# Shaping a nanobody against a sugar acid aldolase

The target is 2-dehydro-3-deoxy-6-phosphogalactonate aldolase from Gammaproteobacteria.

Target sequence: MNKLFSQYLQQNPIIAILRGIQPQNCLAISQILYDLGIRIIEVPLNSPNPFISIQRLADTFQHKAIIGAGTVLTDQQVEQVYQAGGKIIIAPNLDLQVGIAAKQRQMLWLPGVFTPSEAFLALNHGADALKIFPAEAISPQTIKAWRTVLPVTSKLIAVGGINHHNIHLYLTYCDGIGIGNGLFNVGDDTATVLNKTKSILQTIN

Starting nanobody (VHH) sequence: DVQLVESGGGLVQPGGSLRLSCAASESISSIRYLAWYRQGPGEQRELVAVINKYGDSRYADSVKGRFTISRDNAKNMVYLLMSNLRPEDTAVYYCNRKFFEPWGQGTQVTVSS

Co-folded model of the target and the binder:
């Protein structure tokens, strides 16, 4: 799982965040993202019926993309994502019980961190990548400074406030970028998602 | 299908220098990560250095300050300049896109006292 995650980031560094997606819309929206080259998709658990959306996405994109959940705050939620067929656990914070639950199920675990101490604690407990959140509150130059002490193999994912104007600044020092409303807002149709996603992808190519 | 061919290895004394080269069959300008790995006798392959498409480079602690990775997109070349070589640097060195298979044949570097 970690090797496939790394290959997908190399091919396309965008993790799509479908906050607020309805189950009836998740397949059509995600097919657009997939066709444009996105291979990692999360459904935040504060979305409507998120486990139904995760299950539909996991069933459809099995072996083609990595599907999972964001805003995962408890080990019970990790189990629910696992039962829905999700394979990636993304959190806004560093909770070791969430991490333990994810790693016991051989899932990817991406905890939220904002300091080097949190980053090392997460890595020491098996984090597959570090979600730097909210990224807009930390300069790209500060992230560069973290790189001087973090293992060369560590993966950094910047999330929060990233748009087509600043994405290249964060990609200079990060391995991936999590994007929500730059790709999808509640109420967007497939044409809108297509245009937004093309705009982001053109900026990083 | 980018083919990557390593060269420039050889026998060198401790404290010596070598420059490894990696020739690509196609343009590398859009490749996000290019990397050098090494595999010593009986060891697992390890990441030594990586450079992204923006020119940012990162190094394993064991080589930091001694090795320099660079990329020349106009020539489709990746380089590893190795300085102050130690016997522990003895390995087959591989150039690849980060996290991708298959591997090339590599180039042997031998550092002997």
């Amino acid at each position: 799982m970690n090797k496939l995650f790394s290959q997908y980031l190399q091919q396309n560094p965008i993790i799509a965040i479908l906050r607020g997606i309805q189950p009836q819309n998740c397949l059509a929206i995600s097919q657009i993202l997939y066709d444009l080259g996105i291979r990692i998709i999360e459904v935040p658990l504060n979305s409507p019926n998120p486990f139904i959306s995760i299950q539909r996405l996991a069933d459809t994109f099995q072996h083609k993309a990595i599907i999972g959940a964001g805003t995962v705050l408890t080990d019970q939620q990790v189990e629910q994502v696992y039962q829905a067929g999700g394979k990636i656990i993304i959190a806004p914070n560093l909770d070791l019980q969430v991490g333990i639950a994810a790693k016991q199920r051989q899932m990817l675990w991406l905890p939220g961190v904002f300091t080097p101490s949190e980053a090392f604690l997460a890595l020491n407990h098996g984090a597959d990548a570090l979600k730097i959140f909210p990224a807009e509150a930390i300069s790209p130059q500060t992230i560069k400074a973290w790189r001087t002490v973090l293992p060369v193999t560590s993966k950094l994912i910047a999330v929060g406030g990233i748009n087509h104007h600043n994405i290249h600044l964060y990609l200079t020092y990060c391995d991936g970028i999590g994007i929500g409303n730059g790709l999808f807002n509640v109420g967007d149709d497939t044409a809108t998602v297509l245009n937004k996603t093309k705009s982001i992808l053109q900026t990083i190519n | 299908d980018v083919q990557l061919v390593e060269s420039g290895g050889g026998l060198v004394q401790p404290g010596g220098s070598l420059r490894l080269s990696c020739a690509a069959s196609e343009s590398i300008s859009s490749i996000r990560y290019l990397a050098w790995y090494r595999q010593g006798p009986g060891e697992q392959r390890e990441l030594v250095a990586v450079i992204n498409k923006y020119g940012d480079s990162r190094y394993a602690d064991s080589v930091k300050g001694r090795f320099t990775i660079s990329r020349d997109n106009a020539k489709n070349m990746v380089y590893l300049l190795m300085s102050n070589l130690r016997p522990e640097d003895t390995a087959v060195y591989y150039c690849n896109r980060k996290f991708f298979e298959p591997w090339g044949q590599g180039t042997q570097v031998t550092v002997s006292s």

The site spans the target's helix around Q10, a stretch from R147 to K155, the helix around T172 with nearby D175, and the chain's end near I204. Numbering runs sequentially along each chain, without an antibody scheme. All structures and outcomes here come from computation, not from experiment.

Mutations are always in the nanobody, and each design is built from and compared with the best design so far.

## Contacts across the CDR loops

Problem: Would Y33Q in CDR1 and F100W in CDR3 make predicted binding worse or better?

Solution: Better, and both are carried forward. Q33 keeps the tyrosine's hydrogen bonds with target Q10 and D175, but loses its packing against Q10 and its bond to the C174 backbone. W100 lies against target Q7 and Q11 instead of Q10 and Q11, and binder R32 gains a hydrogen bond to the target's I204 backbone. A slimmer residue at 33 may let the loop settle, though this pair cannot apportion the credit.

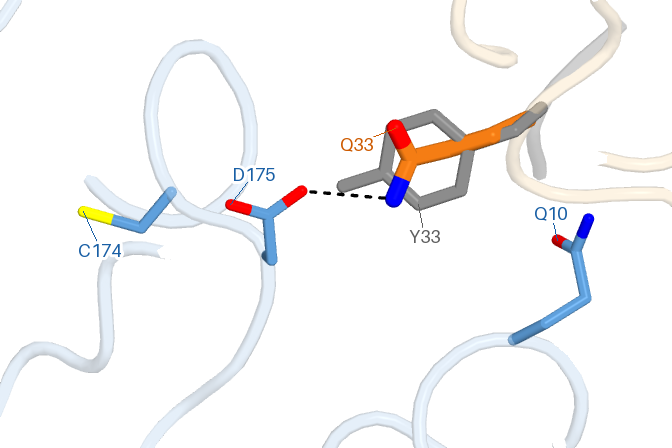
Y33Q beside target Q10, C174 and D175, with the old side chain gray, the new one orange and target residues blue. The close-ups each come from a single predicted structure, whose polar contacts are dashed; the text goes by what most predictions agree on, which may be fewer bonds.

Problem: With D56M in CDR2 and E101Y in CDR3, is the target predicted to be bound more tightly?

Solution: No, about as tightly, so neither is kept. M56 touches target Y173 as the aspartate does. Y101 still rests against target K3 but cannot form glutamate's salt bridge. Either that bridge matters little or the mutations offset each other.

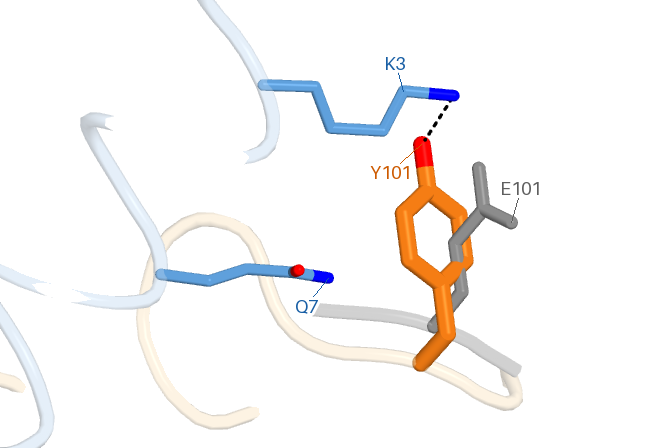
E101Y beside target K3 and Q7.

## CDR2 and the target helix around T172

Problem: After N52Q and D56R, both in CDR2, does predicted binding go down?

Solution: Yes, sharply, and both are dropped. Beforehand, N52 hydrogen-bonds to the target's T172 backbone and D56 lies against Y173. The variant has no reliable modelled placement. Longer side chains may not fit here, but either mutation could be responsible.

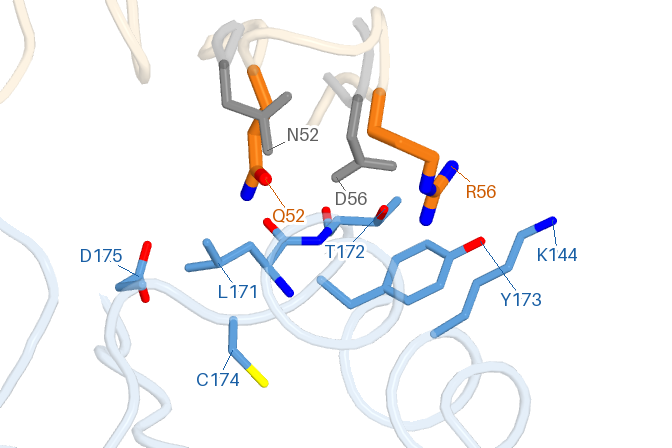
D56R and N52Q near target T172, Y173 and D175.

Problem: Do Q33P in CDR1 and N52Y in CDR2 leave predicted affinity intact?

Solution: No, it drops steeply, and the pair is discarded. No dependable complex emerges. Proline lacks the hydrogen-bond donors that Q33 offers near target Q10 and D175, while tyrosine is probably too bulky to copy N52's bond to target T172.

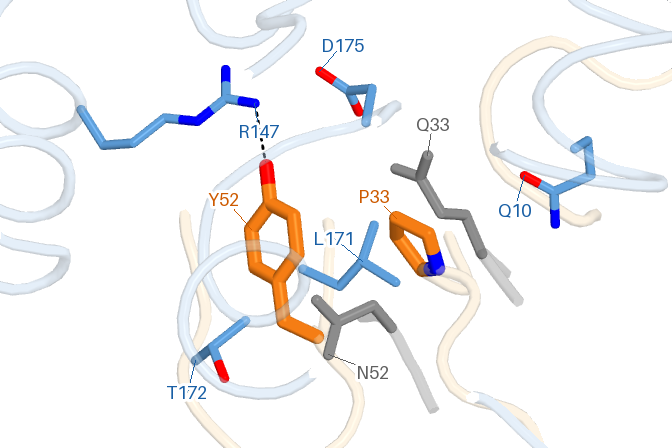
Q33P and N52Y near target Q10, T172 and D175.

Problem: Do I31V in CDR1 and Y54F in CDR2 leave the target bound more firmly in the prediction?

Solution: No, less firmly, so neither stays. Position 31 only grazes target Q10 either way, and F54 covers target L171 and T172 as tyrosine does. The contacts do not explain the loss, although the missing hydroxyl is a candidate.

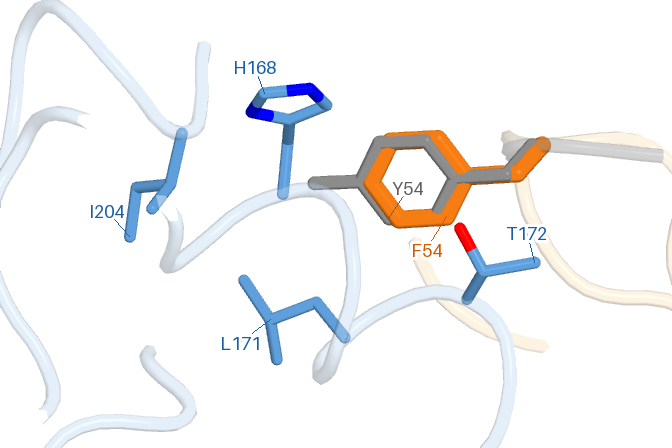
Y54F beside target H168, L171, T172 and I204.

Problem: Going by the predictions, should Y54D in CDR2 with F99L in CDR3 be avoided?

Solution: Yes, computed binding falls heavily, and both are rejected. Y54 normally covers target L171 and T172, and F99 meets target S6 and K155. The variant cannot be placed with confidence, perhaps because aromatic surface is stripped from both patches.

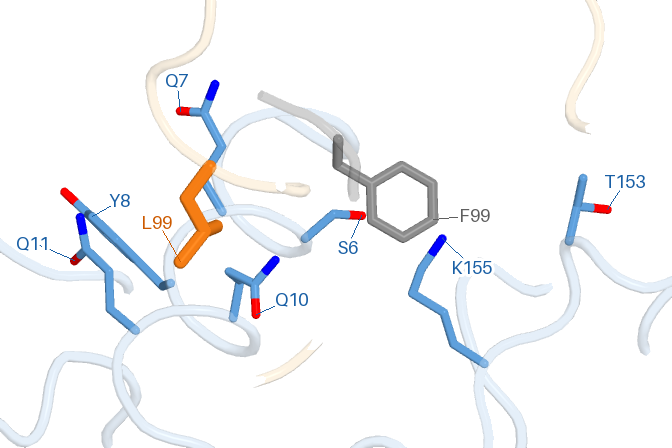
F99L near target S6, T153 and K155, with the variant laid onto the earlier design's pose.

Problem: Would G55L and D56A, neighbors in CDR2, make predicted binding worse or better?

Solution: Better, and both join the best design so far. Position 55 makes no lasting target contact before or after. A56 touches target T172 as well as Y173, and binder R58 gains contact with target V152. A small, uncharged side chain may sit closer to the helix, though L55 could also help by shaping the loop.

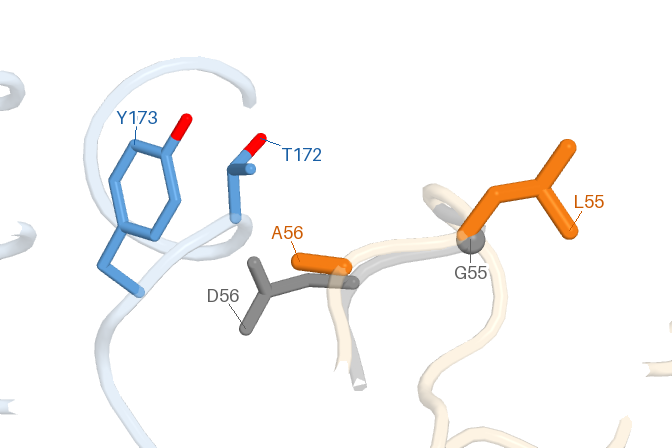
D56A and G55L beside target T172 and Y173.

## The surface around target Q10 and D175

Problem: With R32S and Q33V in CDR1, is the target predicted to be bound more tightly?

Solution: No, far less tightly, and neither is kept. No trustworthy arrangement is found. Serine probably cannot match R32's reach to target P13 and I204, and valine has no polar side chain to replace Q33's hydrogen bond with target D175.

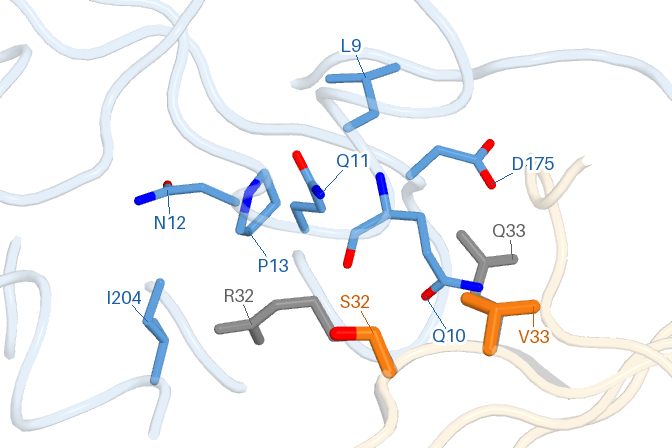
R32S and Q33V near target Q10, P13, D175 and I204, with the variant laid onto the earlier design's pose.

Problem: After Y54F in CDR2 and F99M in CDR3, does predicted binding go down?

Solution: Yes, it goes down, so both are dropped. F54 retains target L171 and T172 but loses H168, which Y54 now touches. M99 keeps target S6 but loses K155, and binder K98 loses its backbone hydrogen bond with target Q10. Any of these losses could contribute.

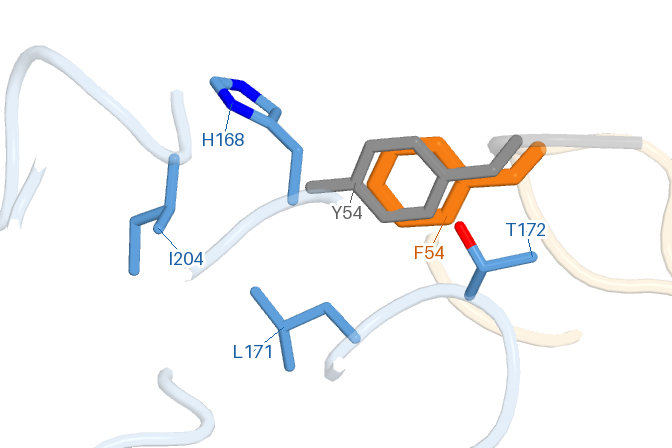
Y54F beside target H168, L171, T172 and I204.

Problem: Do N52H in CDR2 and R97L in CDR3 leave predicted affinity intact?

Solution: No, it falls greatly, and the pair is set aside. The variant's position on the target is uncertain. R97 only brushes target Q10, so suspicion falls on disturbing N52's bond to target T172, though R97 might support its own loop.

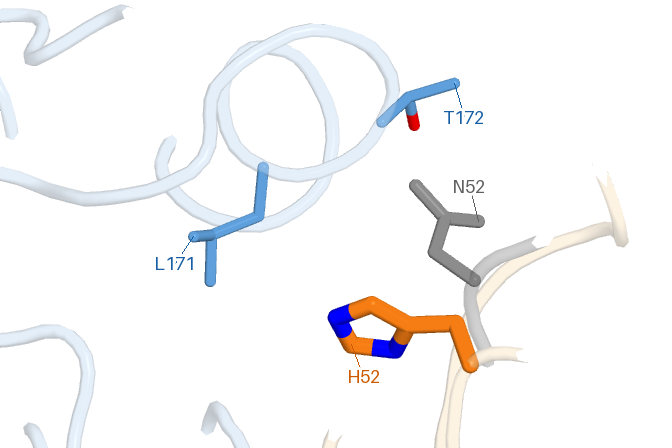
N52H beside target L171 and T172.

Problem: Does Q33Y, restoring the starting residue in CDR1, leave the target bound more firmly in the prediction?

Solution: No, much less firmly, so Q33 stays. Tyrosine keeps the backbone hydrogen bond with target Q10 and presses against Q10 and D175, but bonds to D175's backbone in place of its side chain. This lone mutation shows that glutamine is favored in the current setting, plausibly because it reaches the carboxylate without crowding it.

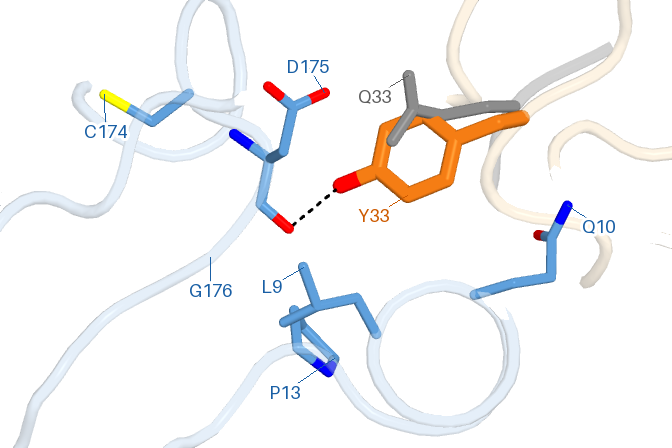
Q33Y beside target Q10, C174 and D175.

Problem: Going by the predictions, should K98L in CDR3 be avoided?

Solution: No, it boosts computed binding and is carried forward. K98 has a salt bridge with target D175 and a backbone hydrogen bond with target Q10, whereas L98 only skims both. The contacts do not explain the gain. Possibly the lysine costs more to pull out of water than it repays, since binder Q33 and R58 already engage D175.

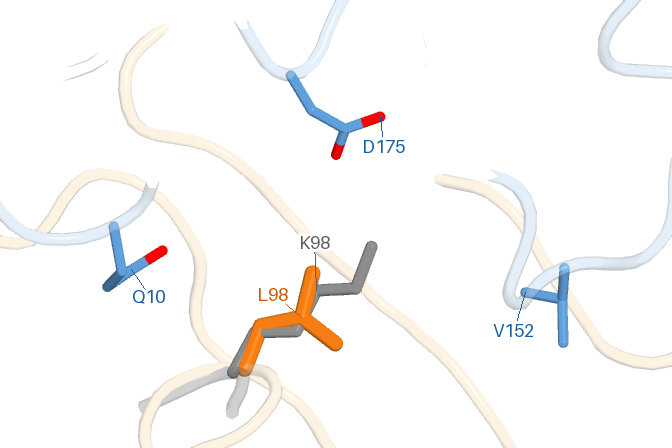
K98L beside target Q10, V152 and D175.

## The patches at target K155 and L171

Problem: Would Y59V in CDR2 and F99L in CDR3 make predicted binding worse or better?

Solution: Worse, and neither is kept. Position 59 has only a faint contact with target V152 either way. F99 spans target S6, T153 and K155, while L99 reaches only S6. As with methionine, losing the ring's reach is a likely cause, though it is not isolated.

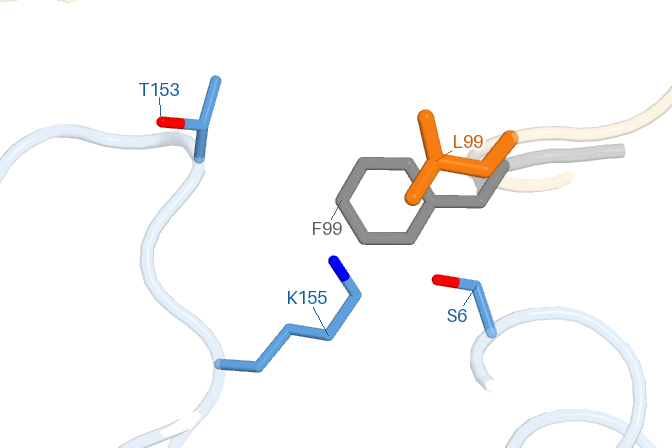
F99L beside target S6, T153 and K155.

Problem: With Y54R in CDR2, is the target predicted to be bound more tightly?

Solution: No, less tightly, so Y54 stays. Arginine keeps the contacts with target H168, L171 and T172 and adds a hydrogen bond to the H168 backbone. However, binder R32 loses its bonds to target I204 and N205. A local gain seems to be outweighed by disturbance elsewhere.

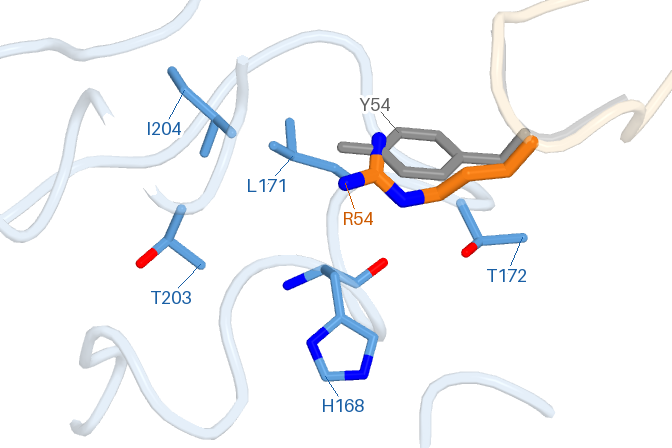
Y54R beside target H168, L171, T172 and I204.

Problem: After R32K in CDR1 and N52D in CDR2, does predicted binding go down?

Solution: Yes, by a wide margin, and both are rejected. K32 still touches target P13, but bonds to the backbone of L171 and C174 instead of to I204 and N205. D52 loses the bond to the target's T172 backbone, plausibly because aspartate lacks asparagine's donor group. Binder Q33 gains a hydrogen bond to target Q10, which evidently does not compensate.

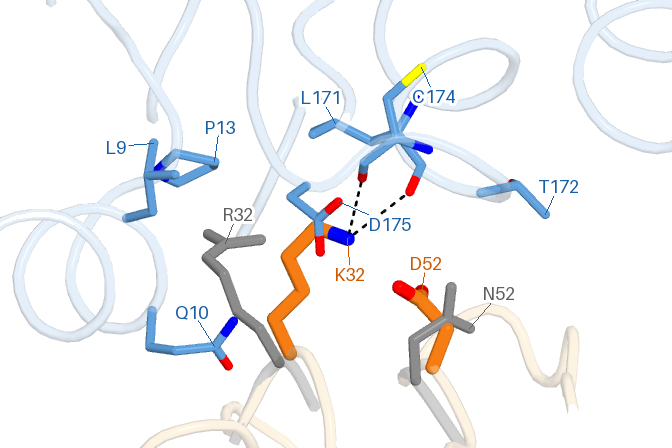
R32K and N52D near target P13, L171, T172 and C174.

## The interface as a whole

The best design overall carries Y33Q, G55L, D56A, K98L and F100W. It is predicted to bind far better than the start, with a confidently modelled interface.

Final sequence: DVQLVESGGGLVQPGGSLRLSCAASESISSIRQLAWYRQGPGEQRELVAVINKYLASRYADSVKGRFTISRDNAKNMVYLLMSNLRPEDTAVYYCNRLFWEPWGQGTQVTVSS

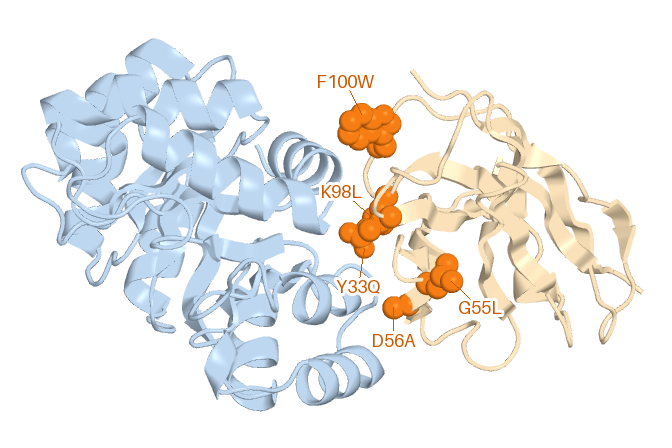
The final complex, with the target pale blue, the binder pale orange and side chains that differ from the start as orange spheres.

The predictions favor well-placed hydrogen-bond donors at the center of this site: binder Q33 for target D175, N52 for the T172 backbone, and the long R32 for I204 and N205. Around them, they favor aromatic side chains: Y54 over target H168, L171 and T172, F99 across S6, T153 and K155, and W100 against Q7 and Q11. Small A56, paired with L55, suits the surface at target T172 and Y173, and leucine is preferred to lysine at 98.

Binder L47, K53, R58 and K64 also contact the target but are never varied, so their importance is untested. Support for R32, N52, F99, W100 and A56 comes only from paired mutations.

The predictions argue most directly against tyrosine at 33 and arginine at 54, and also disfavor every design that replaces R32, N52, Y54 or F99. An extra hydrogen bond or salt bridge does not by itself improve predicted binding to this target.